Side-chain substitutions in a nanobody against a fungal DRBM domain

The nanobody covers one face of a DRBM domain-containing protein from Agaricomycetes, formed mainly by the C-terminal helix and an adjacent strand. Along the helix, hydrophobic side chains lie among charged ones, while the strand offers backbone groups for hydrogen bonding. All structures and changes in binding described here come from computation, not measurement.

Target sequence: MANEGTVLLNNWLQARNRVTSLSWEESTTGPRHSPQWTSVCKIDGQDYGRGTGAQKHLARDIAAKAALERLIQESE

Starting nanobody: QVQLQESGGGLVQAGGSLRLSCAASGRGVRTYAMGWFRQAPGKEREFVATVFGRLGSTVYADFVKGRFTLSRDNAKNMVYLQMNSLKPEDTAVYYCGAFFGGADPTSPESVKYWGQGTQVTVSS

Predicted complex (target, then binder):
Amino acid sequence: MANEGTVLLNNWLQARNRVTSLSWEESTTGPRHSPQWTSVCKIDGQDYGRGTGAQKHLARDIAAKAALERLIQESE
Amino acid sequence: QVQLQESGGGLVQAGGSLRLSCAASGRGVRTYAMGWFRQAPGKEREFVATVFGRLGSTVYADFVKGRFTLSRDNAKNMVYLQMNSLKPEDTAVYYCGAFFGGADPTSPESVKYWGQGTQVTVSS
């Protein structure tokens, strides 16, 4: 589903009063008519998840899922 | 530490279906994200689909477009890739991979453990 990862991540952080820990870093590569987006999801300034896709929101969604996977593992 | 074994590959006509399986064993296998990558002759391995270990959600490559479904059975430590509406362009060796959370699930460089691969050939 579109934006599932970013919604899940925001909900997880909100429940723990940690929404302000979230920040993003994005970049593009490839030709301008067909760019490849890479998003890095940062928690307290640390790289927590990375994702790549044809659009920024797709890359963010993947990065959010990767970050949340790590956050859940660390909380256990 | 982690061992992966793919199965289910074979020869199928365009429009057909195959189900790939990946048997995972080793310490902590349920916590790994698990994915499928494919490699056609002369090309690099490309992302197909990943399912996260703790989160349980999935990510698919754009070219899949609903044709493939990834599922995970943690009781059996199995990951399945149901491939429908197969096209000749899907011909490749399919590899199962495992990686830690945080890593980019679309990147072969993120994979910590690879299986040996299973050949899928789609004839026109």

Numbering is sequential along each chain. Initially, the binder's CDR2 lies along the target helix from I62 to E76, CDR1 reaches target Q73, and CDR3 spans the helix and strand residues R50 to T52. Each step makes one substitution in the incumbent, the best design so far, and is judged against it.

1. G101I, in CDR3, makes the modelled interaction much weaker. The glycine only grazes target A66, E69, R70 and Q73. Isoleucine finds no stable contact, and binder V59 loses its packing on target I62, suggesting that the added bulk disturbs the fit beyond this loop.

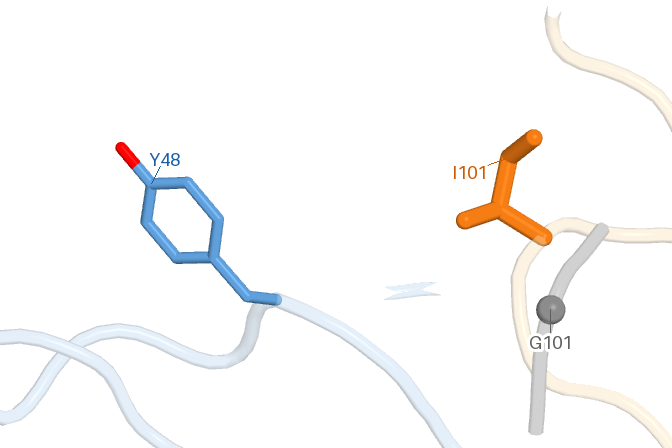
G101I near target Y48, with the earlier binder overlaid on the new pose (old side chain gray, new orange, target residues blue). The close-ups each come from a single predicted structure, whose polar contacts are dashed; a bond that most other predictions lack is treated as absent in the text.

2. With G102W, predicted affinity decreases sharply. This CDR3 glycine forms backbone hydrogen bonds with target R50 and A66, linking strand and helix. Tryptophan instead packs on target R70 and Q73, and binder D104 loses its hydrogen bonds to target T52. The ring probably displaces the loop, a cost that new packing of binder S57 on target K65 does not offset.

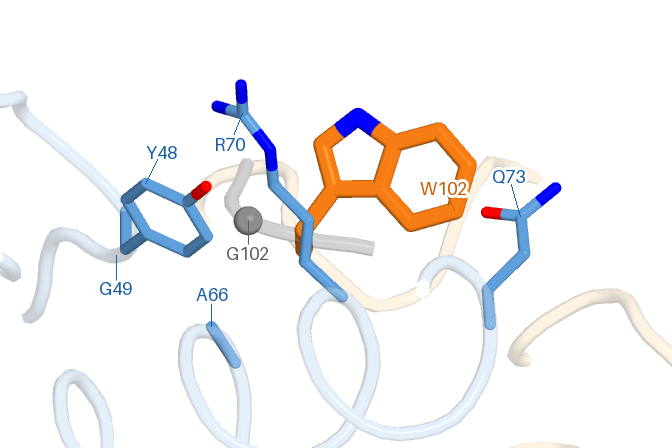
G102W with target Y48, G49, A66, R70 and Q73.

3. G102F also greatly weakens the modelled interaction. No reliable pose emerges to replace the glycine's backbone bonds. Both aromatic results suggest that the main chain must approach the target too closely to admit a ring.

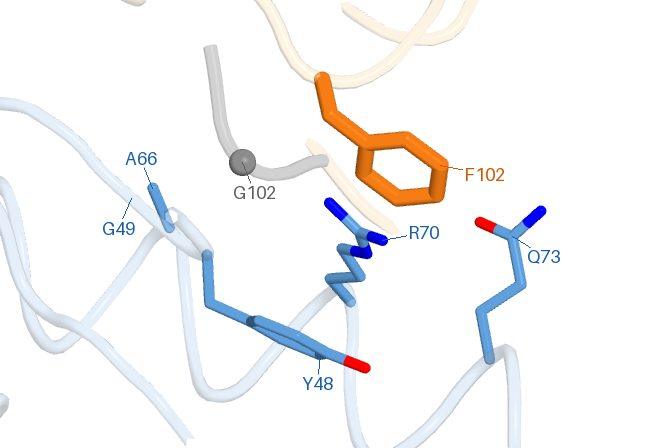
G102F with target Y48, G49, A66, R70 and Q73.

4. Predicted affinity decreases with V59Y in CDR2. Valine packs on target I62. Tyrosine retains that contact, packs on K65 and hydrogen-bonds to D61 and K65, while binder L55 and S57 also gain contacts. These additions do not explain the decline.

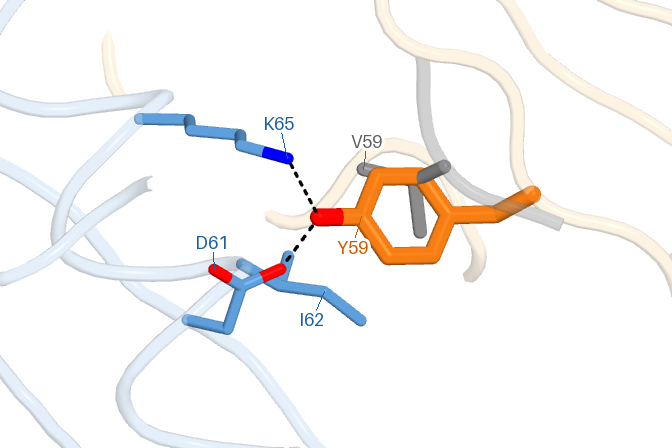
V59Y beside target D61, I62 and K65.

5. L55E, in CDR2, leaves the modelled interaction far weaker. Leucine packs on target K65 and L68, and its backbone hydrogen-bonds to E69. Glutamate holds no lasting contact, and the pose shifts. A carboxylate is probably ill suited to a greasy patch next to the acidic E69.

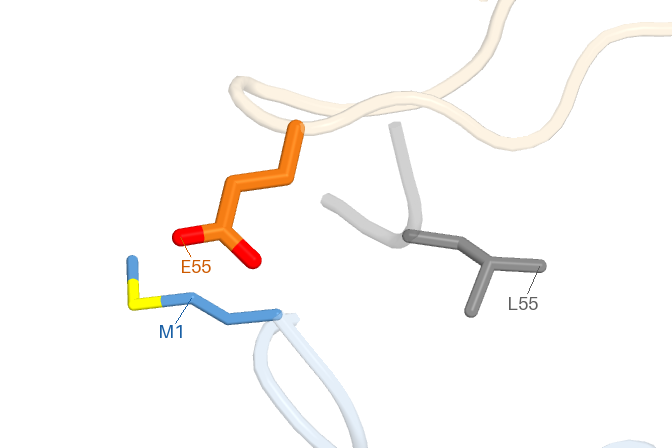
L55E near target M1, with the earlier binder overlaid on the new pose.

6. G101D brings a large decrease in predicted affinity. Where glycine skims the target helix, aspartate yields no dependable pose. Repulsion from target E69 may contribute, but the result with uncharged isoleucine points to crowding as a shared cause.

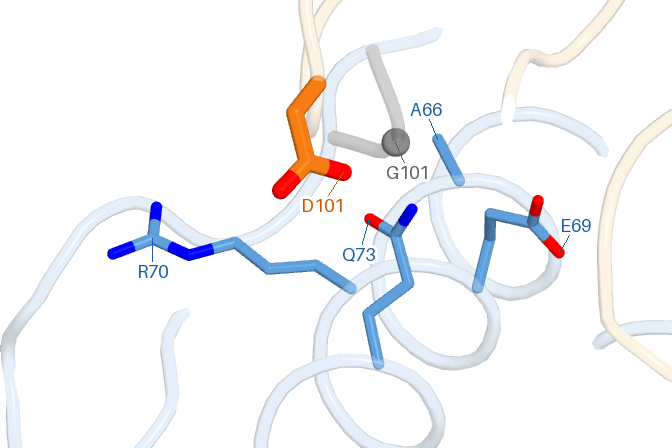
G101D overlaid on the earlier pose, with target A66, E69, R70 and Q73.

7. After G101L, the modelled interaction is much weaker, and the binder cannot be placed with confidence. Glycine's faint contacts evidently do not signal room to fill. The position may need its small size or its unusual backbone freedom.

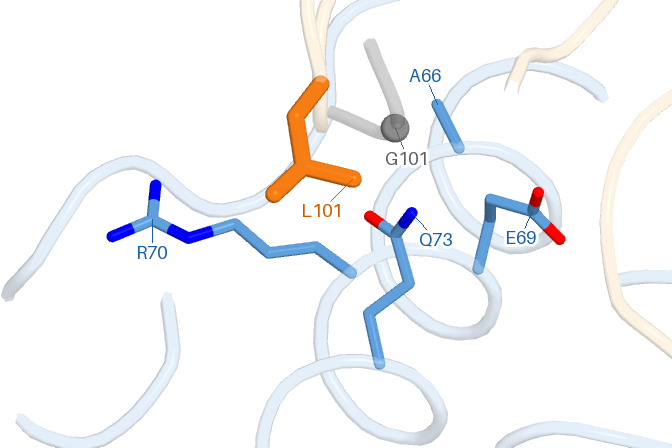
G101L overlaid on the earlier pose, with target A66, E69, R70 and Q73.

8. L55I makes the modelled interaction stronger and is carried forward in the new incumbent. Isoleucine preserves the packing on target K65 and L68 and the backbone bond to E69, while binder S57 gains packing on K65. Branching closer to the backbone may seat the loop better while keeping the contact hydrophobic.

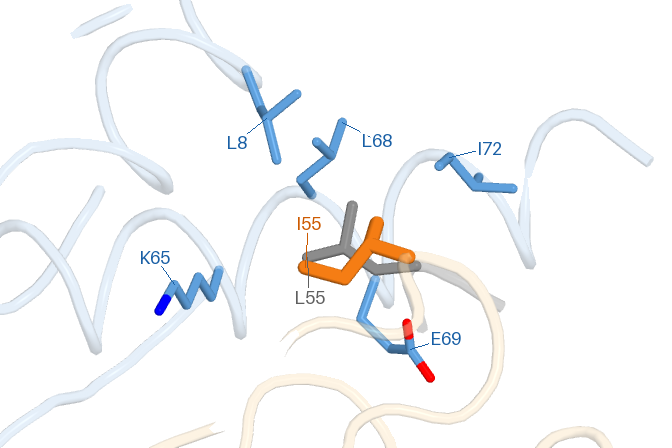
L55I among target L8, K65, L68, E69 and I72.

9. G53S leaves predicted affinity essentially unchanged, and the incumbent stands. Serine keeps this CDR2 residue's backbone hydrogen bond to target E69 and adds another through its hydroxyl. The extra bond may merely repay the cost of shedding water.

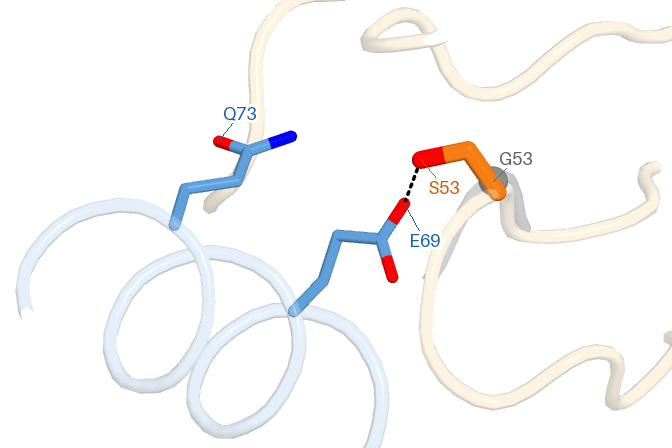
G53S beside target E69 and Q73.

10. With R54K in CDR2, the modelled interaction stays about the same, so arginine is retained. Lysine reproduces the backbone bond to target E69, the packing on E69 and I72 and the salt bridge with E76, adding packing on Q73 and E76. Either long, positive side chain appears to suit this end of the helix.

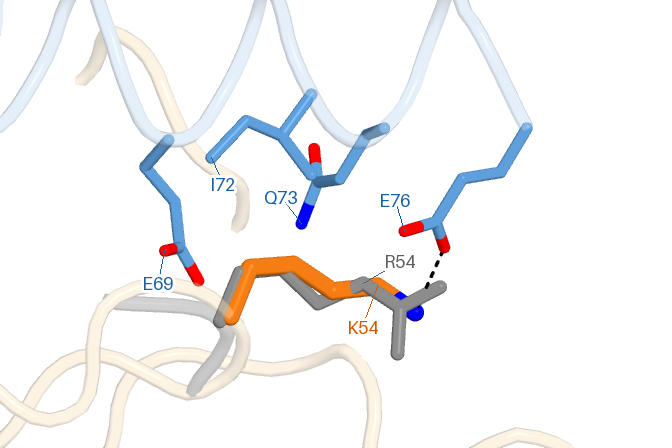
R54K with target E69, I72, Q73 and E76.

11. Predicted affinity falls steeply with I55R. Isoleucine's fit against target K65 and L68 gives way to an uncertain pose. Taken with glutamate, this suggests that the patch disfavors charge of either sign.

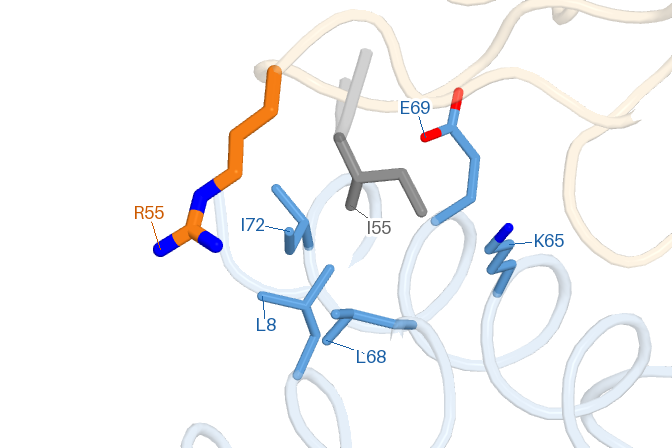
I55R overlaid on the earlier pose, with target L8, K65, L68, E69 and I72.

12. S57I, in CDR2, has no clear effect on predicted affinity and is not adopted. Serine packs on target K65, and isoleucine extends this to E4 and L8. Binder R54 gains packing on target Q73 and binder T106 a hydrogen bond to target T52, but binder T58 loses its backbone bond to K65. The gains and loss may cancel.

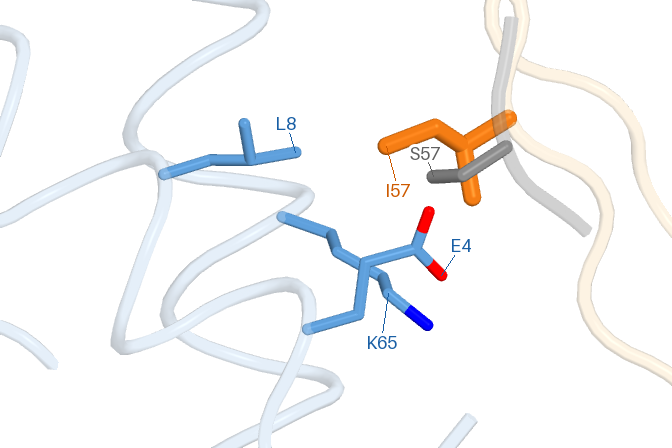
S57I with target E4, L8 and K65.

13. I55P weakens the modelled interaction considerably. Proline packs on target L68 and I72 but gives up K65 and the backbone bond to E69, and binder R54 stops packing on E69. Proline has no amide hydrogen to donate, so hydrophobicity alone seems insufficient here.

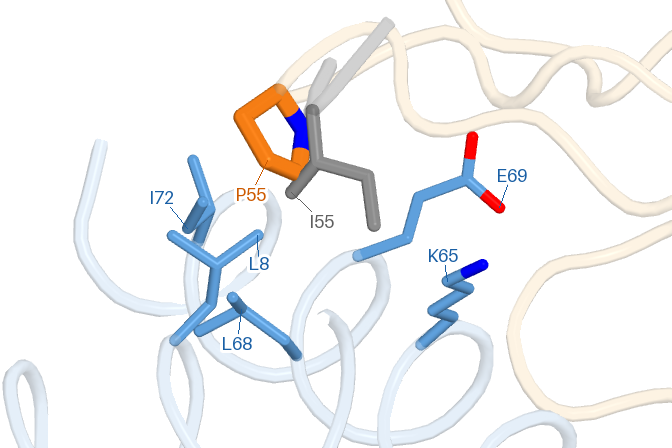
I55P among target L8, K65, L68, E69 and I72.

14. F52Q causes a large drop in predicted affinity. The CDR2 phenylalanine lies across target K65, A66 and E69, whereas glutamine gives no trustworthy pose. A flexible polar chain probably cannot replace a ring covering the small alanine and the aliphatic stems of its neighbours.

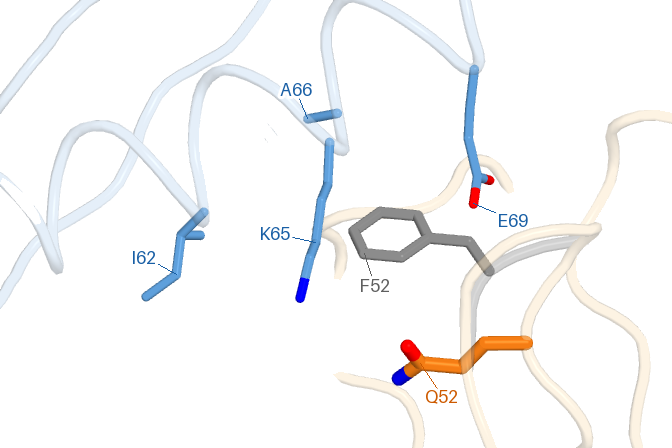
F52Q with target I62, K65, A66 and E69.

15. The modelled interaction becomes far weaker with D104V in CDR3. Aspartate packs on target R50 and G51 and hydrogen-bonds to both the backbone and side chain of T52. Valine's side chain cannot form such bonds, which may be why no convincing pose is found.

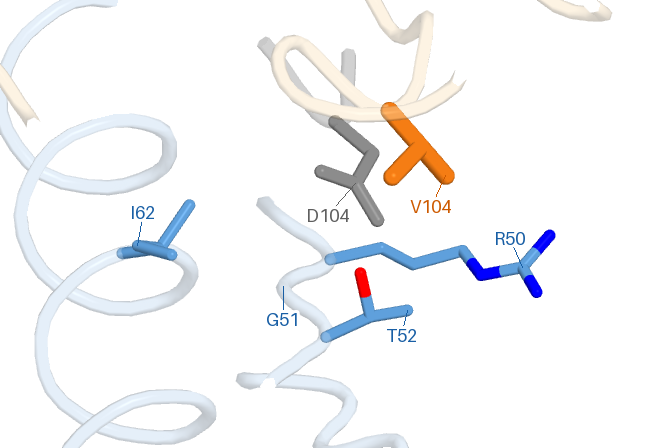
D104V with target R50, G51, T52 and I62.

16. A33V, in CDR1, increases predicted affinity and joins L55I in the incumbent. Alanine scarcely reaches target E69, while valine packs against it. Binder R54 gains a salt bridge with E69 and packing on target Q73, and binder R30 gains a salt bridge with target E76. Filling a small gap plausibly settles the neighbouring charged groups.

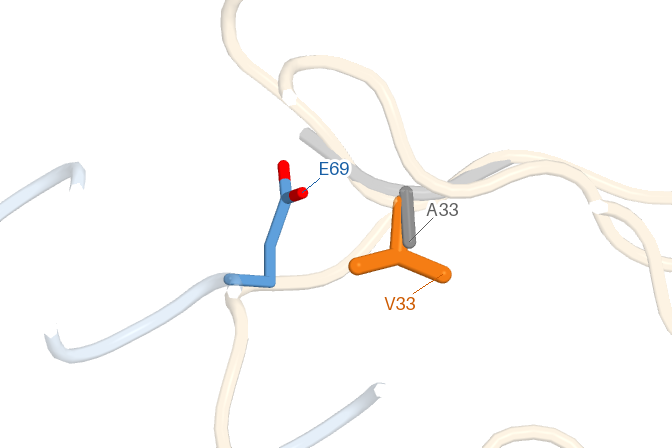
A33V beside target E69.

17. Predicted affinity decreases with D104Y. Tyrosine packs on target R50 but loses G51 and both bonds to T52. The backbone bond to R50 passes from binder G102 to A103, and binder R30 and S57 lose polar contacts with target E76 and E4, respectively. New contacts from binder D62 to target A54 and binder P105 to target A66 apparently fail to compensate.

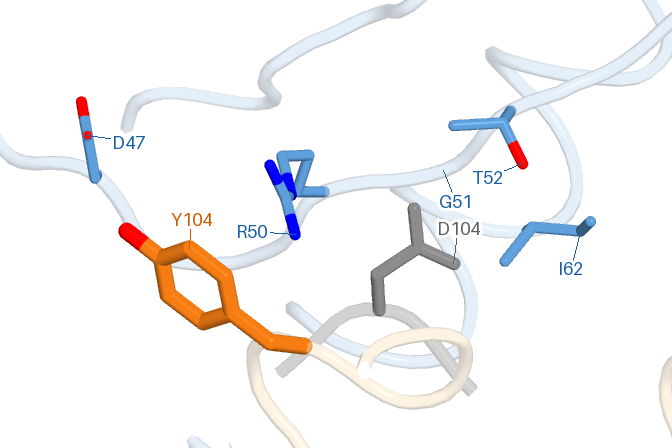
D104Y with target D47, R50, G51, T52 and I62.

18. D104E makes the modelled interaction weaker. Glutamate keeps the packing on target R50 and a hydrogen bond to T52, but loses G51 and the bond to the T52 backbone. Binder G102 no longer bonds to R50, nor binder R30 to target E76. Since the charge is conserved, aspartate's shorter reach appears to matter.

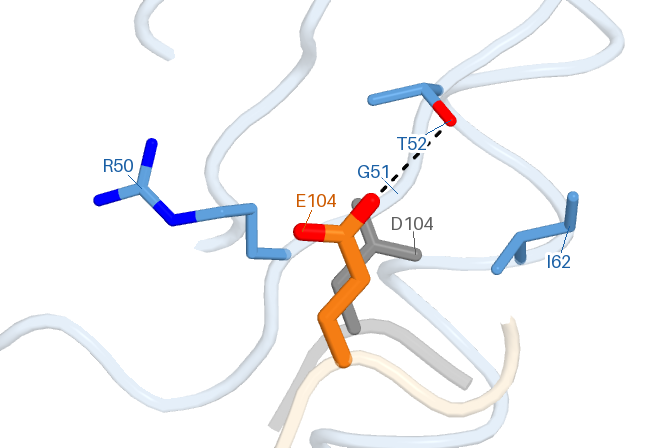
D104E with target R50, G51, T52 and I62.

The best design overall carries L55I and A33V. Its interface is confidently modelled, and its predicted affinity exceeds that of the starting nanobody.

Final nanobody: QVQLQESGGGLVQAGGSLRLSCAASGRGVRTYVMGWFRQAPGKEREFVATVFGRIGSTVYADFVKGRFTLSRDNAKNMVYLQMNSLKPEDTAVYYCGAFFGGADPTSPESVKYWGQGTQVTVSS

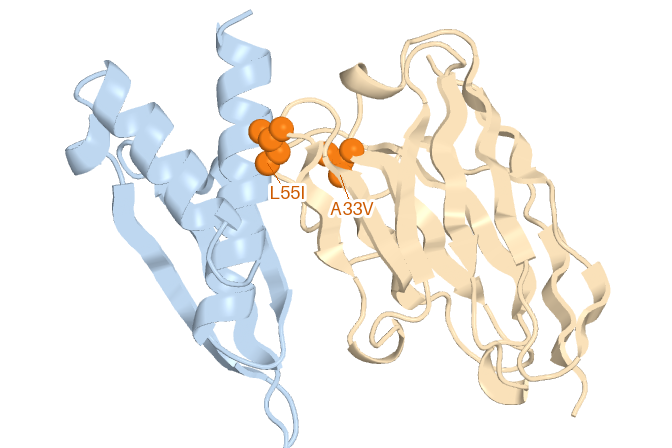
The final complex, with the target pale blue, the binder pale orange and the substituted side chains as orange spheres.

On the target helix, the predictions favor close hydrophobic packing around a network of backbone hydrogen bonds. The binder's F52 ring covers target K65, A66 and E69, its I55 fits against K65 and L68, and its V33 rests on E69. The backbone of binder residues 53 to 55 also bonds to E69, making that glutamate a focus of the interface. A long basic side chain at binder position 54, arginine or lysine, complements target E76, as does binder R30. Binder position 59 favors valine over tyrosine against target I62, while positions 53 and 57 tolerate serine and isoleucine, respectively, without clear gain.

Toward the strand, the predictions favor glycine at binder positions 101 and 102, which probably lets CDR3 lie close, and aspartate at 104 to bond twice with target T52. They disfavor bulk at those glycines, charge or proline at 55, glutamine in place of the ring at 52, and a longer or nonpolar side chain at 104. Extra contacts alone do not ensure higher predicted affinity: the improvements come from modest hydrophobic changes that preserve the backbone bonds to the target.